The target was a Hedgehog/Intein (Hint) domain-containing protein from an unclassified Paracoccus: MQVDVARAGVIAVRDVRAGDAIMTADGRQPVLWTGARHCSGQTPQDCPVDLNGELFSPLHRILWRGRWAKARHLAEAGRAVARPDHGPIDYHHILLPVHSVILTARNRVESLLMTPYSLDLWKDAPALRSHASASTRLRYEEWRRGDLLRHERRTGGSGDARQDHDAHVPAH

The starting binder was a nanobody, numbered sequentially along its chain: EVQLVESGGGVVQPGGSLRLSCVASRIGFGILHMAWYRQTPGNQRDWLATIEYDDDTDYADSVKGRFTVSRDNAKNTVYLQMNSLRPEDTALYYCRDEDLQYWGQGTLVTVSS

In silico complex, binder last:
């Protein structure tokens, strides 16, 4: 997974450091903290999901068609591919001053959101806790799983008499 | 913040051609899923064409064979090549980032004799 930072341009996410100015949908933001989780990739909770050639944890949110979608739900909907045979993987997380959409080479990706769940998940990372008061902003709604699974690819325009509700780009 | 700016609109005779451009700024190194729409007064925006991150394309039936979407990632620019223009193609043309759901301001195309 590649990201754009001011000091180095396009780099791998594993090489991002605190203090880097990373590109987001709202402009560059300073990285407050980075962390990595080493996972086996073998459980439903850590099996990597391949979306557009980038790997995500199953619960990581990607901005897809104007709403947050969990990577696992995109895989269930046939929009991404679960990779149970990938083997061990490091999942990287990035905390920003403002919760934002990180612009990667292949996707639009949620930055780390400070919640009770994420604080418990990273309880052994004391540097993260120094940022517990960072502002939180949710800009987009989340896909309900059922709605995402029912989201159909547009098959053509010949029978479509109305565009105000159903104007959307076919997905692959 | 990501910004989209369309250009290349103008007045052209029926049967003529135009190329529209959409420049994305403050997006870093890549545009991903981009689309073109058009709007006439009193109507909703109509989808015309989509280009995916892997350059796969799709078109509305009304423009298929006449319009071509393409991109230049080095310039963060999406193009709409419009050929064999007709008076009914007269509209305000918009590009859109389909994931962020950001719109440009639009560029006007007028097809008249």
């Amino acid at each position: 997974m590649q990201v754009d930072v001011a000091r180095a341009g396009v780099i791998a996410v594993r090489d991002v450091r605190a203090g880097d100015a990373i590109m987001t949908a709202d402009g560059r933001q300073p990285v407050l903290w980075t962390g990595a989780r080493h996972c086996s990739g073998q459980t439903p909770q850590d099996c990597p999901v391949d979306l557009n050639g980038e790997l995500f944890s199953p619960l990581h949110r990607i901005l897809w068609r104007g709403r947050w979608a969990k990577a696992r739900h995109l895989a269930e909907a046939g929009r991404a591919v679960a990779r149970p045979d990938h083997g061990p993987i490091d999942y990287h997380h990035i905390l920003l001053p403002v919760h934002s959409v990180i612009l990667t080479a292949r996707n639009r990706v949620e930055s780390l959101l400070m919640t009770p769940y994420s604080l418990d998940l990273w309880k052994d990372a004391p540097a993260l806790r120094s940022h517990a008061s960072a502002s939180t902003r949710l800009r987009y709604e989340e896909w309900r799983r059922g709605d995402l699974l029912r989201h159909e690819r547009r098959t053509g325009g010949s029978g479509d008499a109305r565009q105000d509700h159903d104007a959307h780009v076919p997905a692959h | 913040e990501v910004q989209l700016v369309e250009s290349g609109g103008g007045v052209v005779q029926p049967g003529g051609s135009l190329r529209l451009s959409c420049v994305a700024s403050r997006i870093g190194f890549g545009i991903l899923h981009m689309a073109w729409y058009r709007q006439t007064p009193g109507n909703q925006r109509d989808w015309l064409a989509t280009i995916e991150y892997d350059d796969d394309t799709d078109y509305a039936d009304s423009v298929k064979g006449r319009f071509t979407v393409s991109r230049d990632n080095a310039k963060n620019t999406v193009y709409l090549q419009m050929n064999s223009l007709r008076p009914e193609d007269t509209a305000l043309y918009y590009c859109r980032d389909e994931d962020l759901q950001y719109w440009g301001q639009g560029t006007l195309v007028t097809v008249s004799s």

All structures and effects on binding were computed, and none has been tested experimentally.

## Step 1: Positions 52, 55 and 57

The replacements p.Glu52Asp/p.Asp55Gly/p.Thr57Ala in CDR2 likely gave a better binder than the starting design. Glu52 had only grazed target Arg65, whereas the shorter Asp52 formed a salt bridge with it. Positions 55 and 57 made no lasting contact before or after. The binder shifted, releasing its N-terminus and bringing His33 against target Trp64 and Thr50 against target Arg65. The salt bridge plausibly helped, although its effect was not isolated. This variant became the working design.

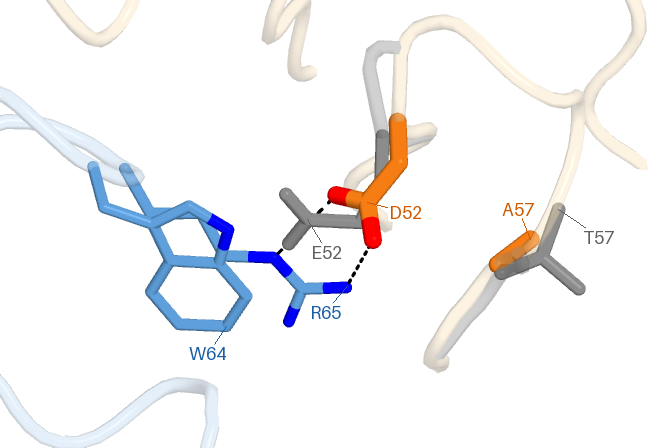
p.Glu52Asp/p.Thr57Ala near target Trp64 and Arg65, with the old binder superposed on the new pose (old side chains gray, new ones orange, target residues blue). Throughout, dashed lines are the polar contacts of just the one model drawn; the text goes by what most predictions agree on, which may be fewer bonds.

## Step 2: Positions 52 and 99

The pair p.Asp52Thr/p.Asp99Asn was predicted to make the binder far looser. Asp52 had paired with target Arg65, while Asp99 in CDR3 had lain against target Leu63 and Arg108 and hydrogen-bonded to the backbone of Arg65 and Gly66. The variant could not be placed reliably, perhaps because both replacements removed negative charge facing an arginine-rich surface.

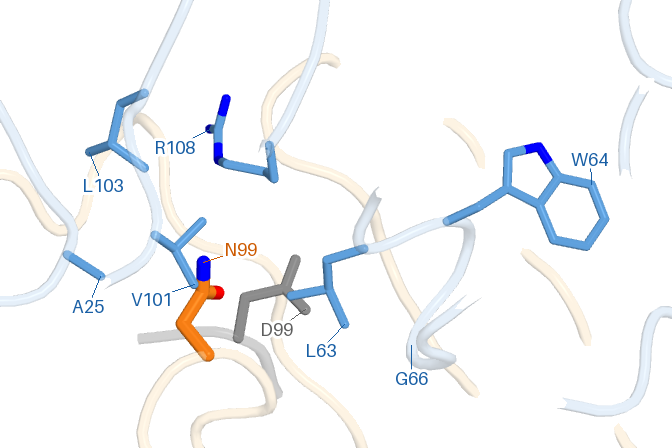
p.Asp99Asn near target Leu63, Trp64, Gly66 and Arg108.

## Step 3: Positions 32 and 54

After p.Leu32Pro/p.Asp54Ala, the modeled interface was more stable. Pro32 in CDR1 rested on target Arg106, Asn107 and Arg108, as leucine had, and Ala54 brushed target Asn52, where aspartate had made no persistent contact. In the adjusted pose, binder Tyr102 hydrogen-bonded to the backbone of target Ala25. Proline restricts backbone rotation and may have steadied the loop. Both replacements were carried forward.

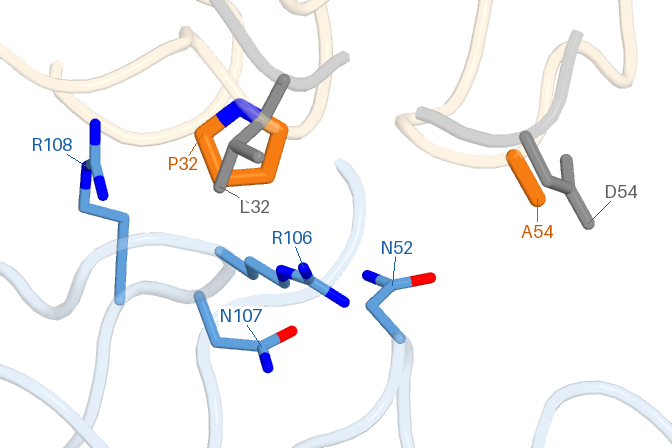
p.Leu32Pro/p.Asp54Ala beside target Asn52, Arg106, Asn107 and Arg108.

## Step 4: Position 99

Following p.Asp99Lys, the complex showed severely impaired predicted binding. Aspartate had accepted hydrogen bonds from the target backbone at Arg65 and Gly66, close to Arg108. With lysine, no dependable pose emerged. Its long, positive side chain cannot accept such bonds and was probably repelled by the neighboring arginines.

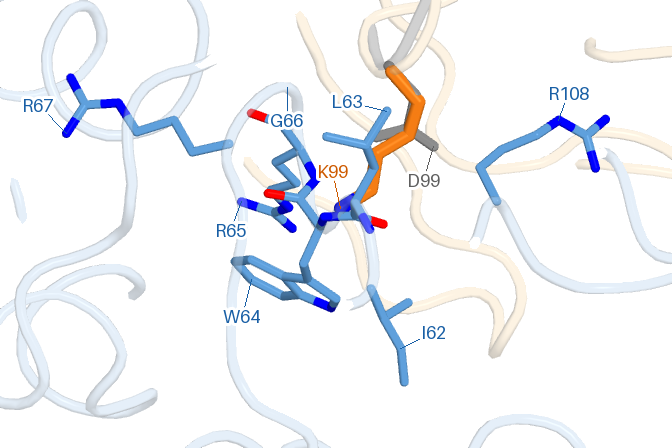
p.Asp99Lys superposed on the earlier pose, with target Leu63, Arg65, Gly66 and Arg108.

## Step 5: Positions 32 and 57

The model suggested that p.Pro32Leu/p.Ala57Thr, which restored two starting residues, left affinity lower than in the working design. Leu32 touched the same target residues as proline, and position 57 still had no stable contact, so local contacts did not explain the decline. The binder moved, however, and its His33 lost hydrogen bonds to target Trp64 and Arg65.

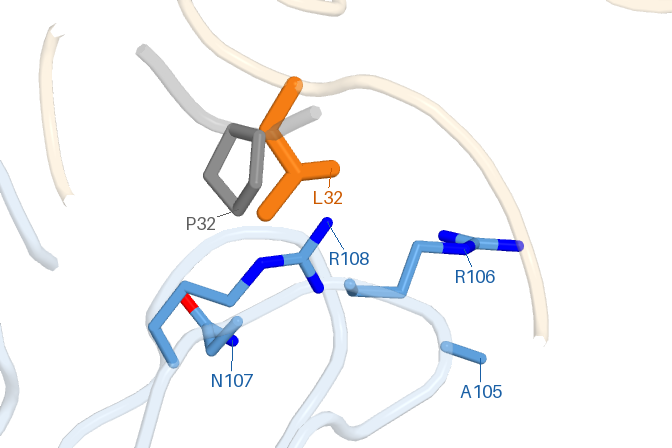
p.Pro32Leu against the target segment from Ala105 to Arg108.

## Step 6: Position 53

In essence, p.Tyr53Lys sharply reduced predicted binding. Lysine lay against target Asn52 and Arg106, as tyrosine had, but the pose changed and binder His33 and Thr50 lost interactions with target Arg65. An aromatic ring can lie favorably along an arginine, whereas a second positive charge beside target Arg106 was presumably unwelcome.

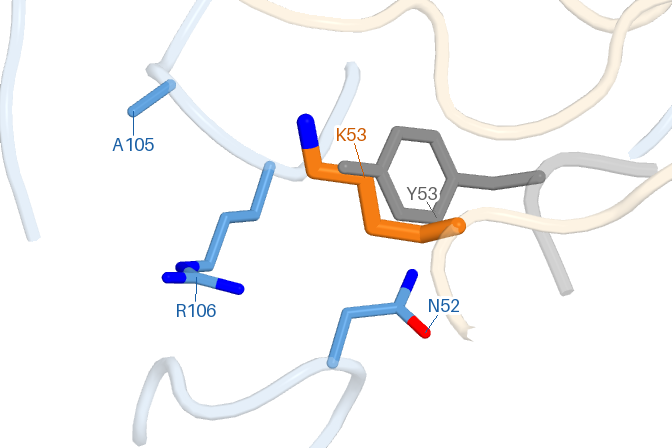
p.Tyr53Lys beside target Asn52, Ala105 and Arg106.

## Step 7: Positions 96 and 100

The CDR3 replacements p.Arg96Trp/p.Leu100Tyr likely gave a much poorer binder than the working design. Arg96 had scarcely reached target Val169, and Leu100 had rested on target Ala25. The variant had no trustworthy placement. The bulky rings may have been hard to accommodate, but neither could be blamed individually.

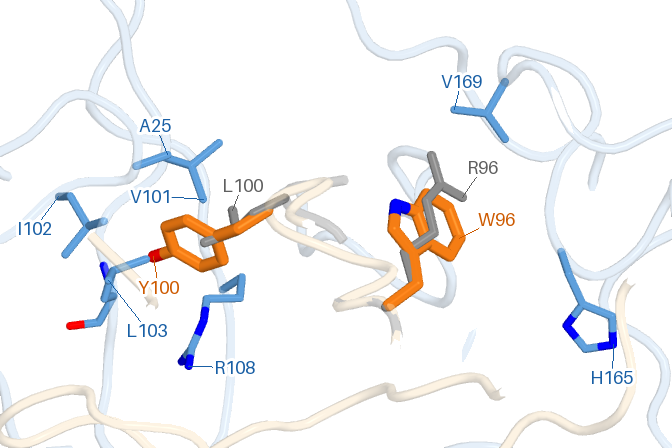
p.Arg96Trp/p.Leu100Tyr overlaid on the earlier pose, with target Ala25, Val101, Arg108 and Val169.

## Step 8: Positions 29 and 32

Together, p.Phe29Pro/p.Pro32Ser likely made the binder far looser. Phe29 had occupied a largely nonpolar patch formed by target Val3, Asp4, Val10, Leu103, Thr104 and Ala105, of which Pro29 reached only Ala105. Ser32 left the target's Arg106 to Arg108 segment and merely skimmed Asn52. This broad loss of CDR1 packing probably accounted for the result.

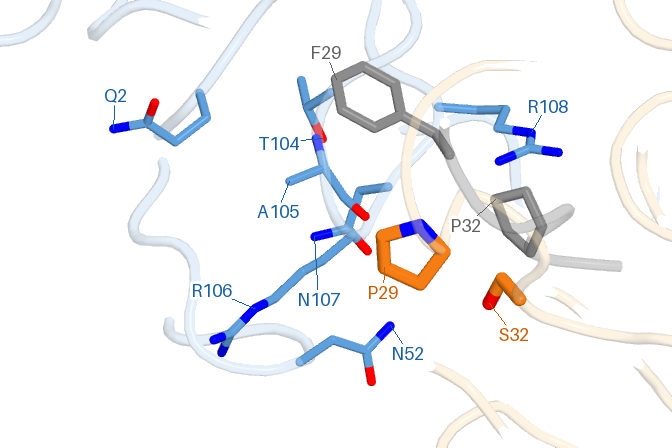
p.Phe29Pro/p.Pro32Ser with target Asn52 and the segment from Thr104 to Arg108.

## Step 9: Positions 29, 53 and 100

The interface after p.Phe29Thr/p.Tyr53Phe/p.Leu100Asn was predicted to be much less stable. Phe29 had covered the target's nonpolar patch, Tyr53 its Asn52 and Arg106, and Leu100 its Ala25. The new contacts could not be assigned with confidence. Smaller, polar residues at 29 and 100 plausibly buried less surface, while the effect of removing the tyrosine hydroxyl remained unknown.

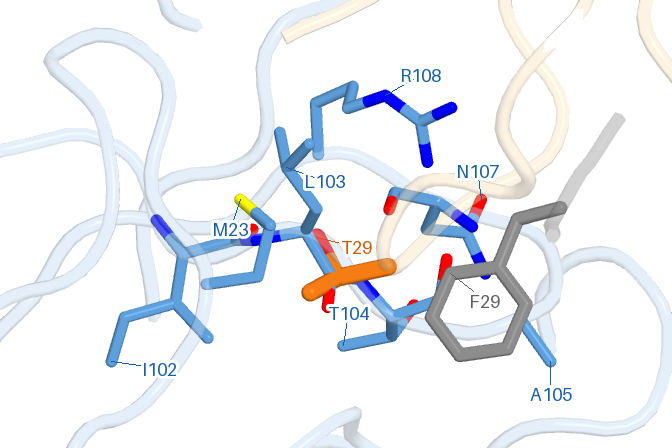
p.Phe29Thr superposed on the earlier pose, near target Leu103, Thr104 and Ala105.

## Step 10: Positions 29 and 32

Following p.Phe29Tyr/p.Pro32His, computed binding was greatly impaired. The packing of Phe29 and Pro32 gave way to an uncertain pose. Tyrosine would bring a hydroxyl into the nonpolar patch, and histidine would add bulk while freeing the backbone. Either could have been responsible.

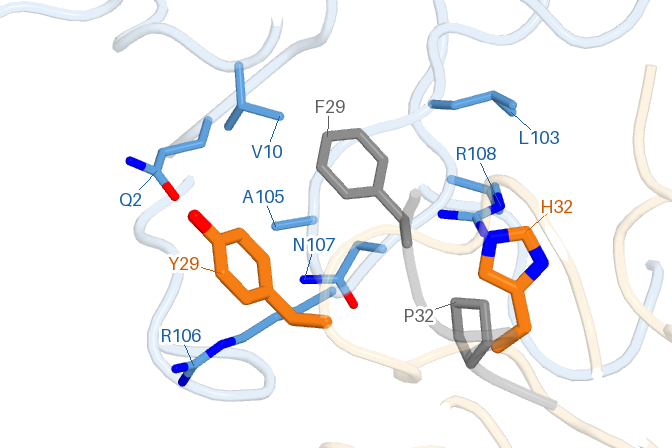
p.Phe29Tyr/p.Pro32His overlaid on the earlier pose, with target Val10, Leu103, Arg106 and Arg108.

## Step 11: Positions 31, 52 and 99

According to the model, p.Ile31Leu/p.Asp52Glu/p.Asp99Asn left affinity lower than before. Position 31 still only grazed target Arg108, but the longer Glu52 paired with target Arg79 instead of Arg65. Asn99 kept hydrogen bonds to target Arg65 and Gly66, the latter through its own backbone, and lost the one to Tyr140. Binder Phe29 also slipped off target Val3 and Asp4. Even conservative replacements thus appeared to disturb the fit when combined.

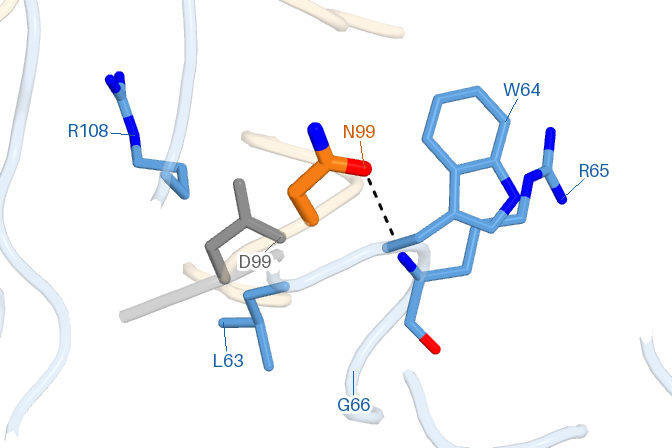
p.Asp99Asn among target Leu63, Trp64, Arg65, Gly66 and Arg108.

## Step 12: Positions 52 and 53

The basic effect of p.Asp52Thr/p.Tyr53Ser was a large reduction in expected binding. Asp52 had supplied a salt bridge to target Arg65, and Tyr53 a broad face against target Asn52 and Arg106. Small, neutral side chains can provide neither, which may be why no convincing complex was obtained.

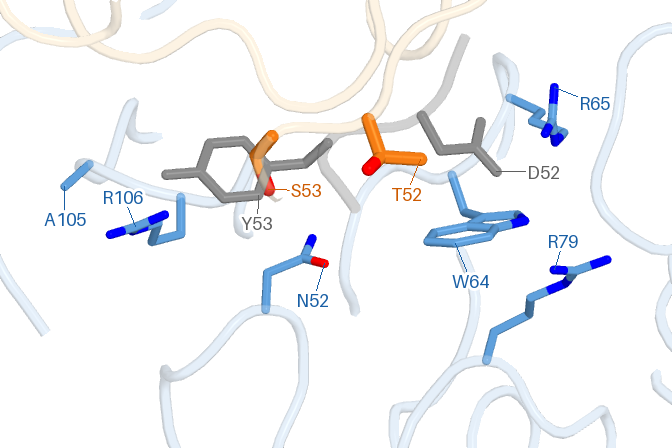
p.Asp52Thr/p.Tyr53Ser near target Asn52, Arg65, Arg79 and Arg106.

## Step 13: Position 33

With p.His33Tyr, the binder was likely on par with the working design. Histidine had hydrogen-bonded to target Trp64 and the Arg65 backbone, whereas tyrosine simply leaned on Arg65. The shifted binder lost its Asp52 salt bridge, but its Val2 and Ile27 gained contact with target Met23. New nonpolar packing may have offset the polar losses. The working design kept histidine.

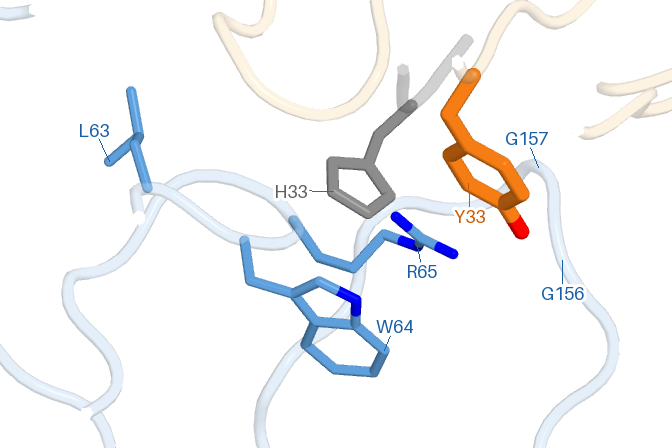
p.His33Tyr beside target Leu63, Trp64, Arg65 and Gly156.

## Step 14: Positions 32, 54 and 57

The reversions p.Pro32Leu/p.Ala54Asp/p.Ala57Thr likely made the binder much looser. Leu32 retained the contacts of proline, Asp54 lost the light touch on target Asn52, and Thr57 remained unengaged. Binder Tyr53 gained a hydrogen bond to target Arg106, while His33 lost its bond to the target's Arg65 backbone. The variant differed from that of step 5 only by Asp54, so the larger decline suggested that alanine was preferable there despite its marginal contact.

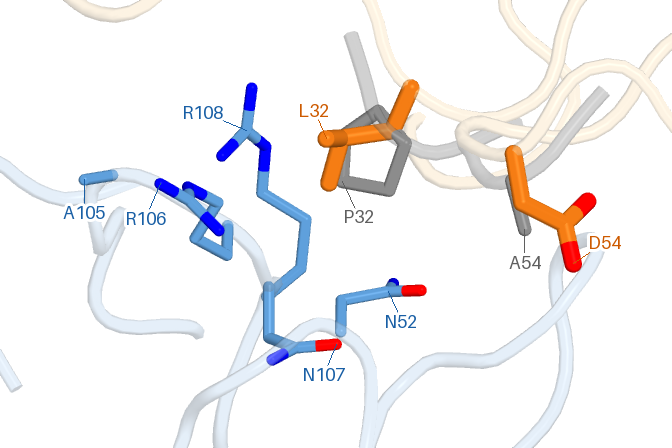
p.Pro32Leu/p.Ala54Asp with target Asn52, Arg106, Asn107 and Arg108.

## Step 15: Positions 52, 58 and 99

After p.Asp52Glu/p.Asp58Pro/p.Asp99Lys, the modeled interface was far less stable. Asp52 and Asp58 had both formed salt bridges with target Arg65, and Asp99 had held its backbone. No reliable arrangement was found for the variant. Lys99 alone had been highly unfavorable in step 4 and could have sufficed, leaving the cost of the other replacements unresolved.

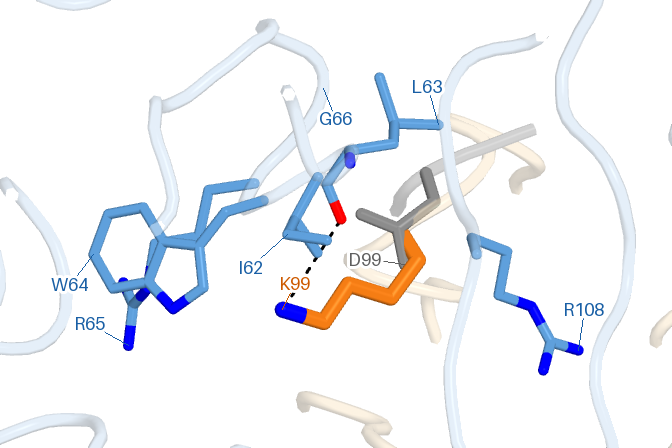
p.Asp99Lys near target Leu63, Arg65, Gly66 and Arg108.

## Step 16: Position 30

Following p.Gly30Ile, the complex showed improved predicted binding. The glycine backbone had hydrogen-bonded to target Arg108, whereas that of Ile30 bonded to the backbone of target Ala105. As the pose shifted, binder Arg26 gained a salt bridge with target Asp4, although Ile27 left target Leu103 and Pro32 left target Asn107. The branched side chain may have acted by restricting the shape of CDR1, since its own contact was through the backbone. The replacement entered the working design.

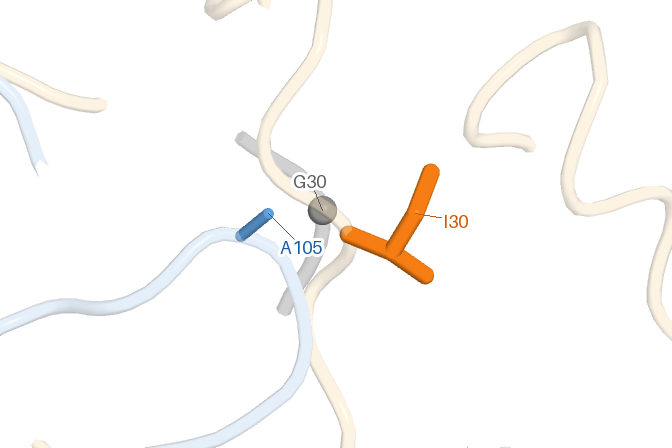
p.Gly30Ile beside target Ala105.

## Step 17: Positions 30 and 99

The model suggested that p.Ile30Arg/p.Asp99Thr left affinity far lower than before. Ile30 had bonded to target Ala105, and Asp99 by now formed a salt bridge with target Arg108 alongside its hydrogen bonds. The variant's position on the target was uncertain. Adding a positive charge and removing a negative one probably suited this basic surface poorly.

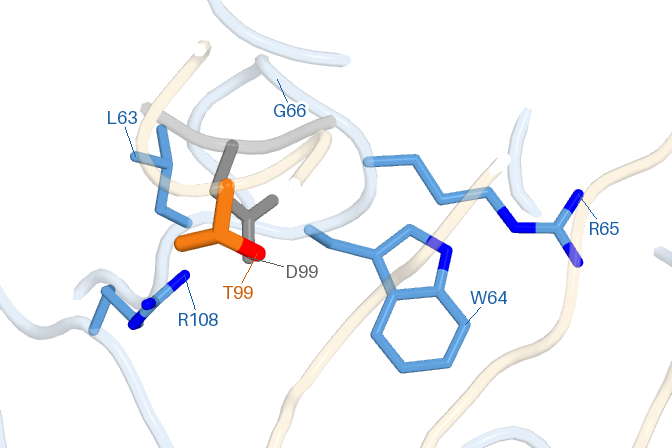
p.Asp99Thr superposed on the earlier pose, with target Leu63, Arg65, Gly66 and Arg108.

## The resulting design and the target's preferences

The best design overall came from step 16 and carried p.Gly30Ile/p.Leu32Pro/p.Glu52Asp/p.Asp54Ala/p.Asp55Gly/p.Thr57Ala. It was predicted to bind far better than the starting design, and its interface was modeled with moderate confidence.

Its sequence was: EVQLVESGGGVVQPGGSLRLSCVASRIGFIIPHMAWYRQTPGNQRDWLATIDYAGDADYADSVKGRFTVSRDNAKNTVYLQMNSLRPEDTALYYCRDEDLQYWGQGTLVTVSS

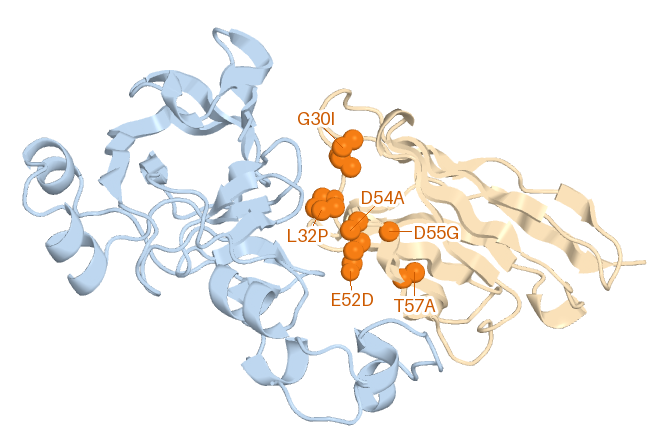
The whole final complex, with the target pale blue, the binder pale orange and side chains that differ from the start as orange spheres.

The predictions favored a binder that met the target's arginines with short acidic side chains: Asp52 and Asp58 for target Arg65, and Asp97 and Asp99 for target Arg108. Asp99 also engaged the target backbone, and every variant that replaced it fared worse. Packing came from binder Phe29 on the nonpolar patch around target Val10 and Leu103, the aromatic Tyr53 against target Asn52 and Arg106, and the aliphatic Leu100 against target Ala25. Support for Phe29 and Leu100 came only from contacts and combined replacements.

Around these anchors, the predictions favored the conformationally restricted Ile30 and, probably, Pro32, with a small, neutral residue at binder position 54. Position 33 tolerated either histidine or tyrosine. They argued most directly against lysine at 53 or 99, and more broadly against combinations that removed acidic groups, shrank the aromatic anchors or added bulky rings to CDR3.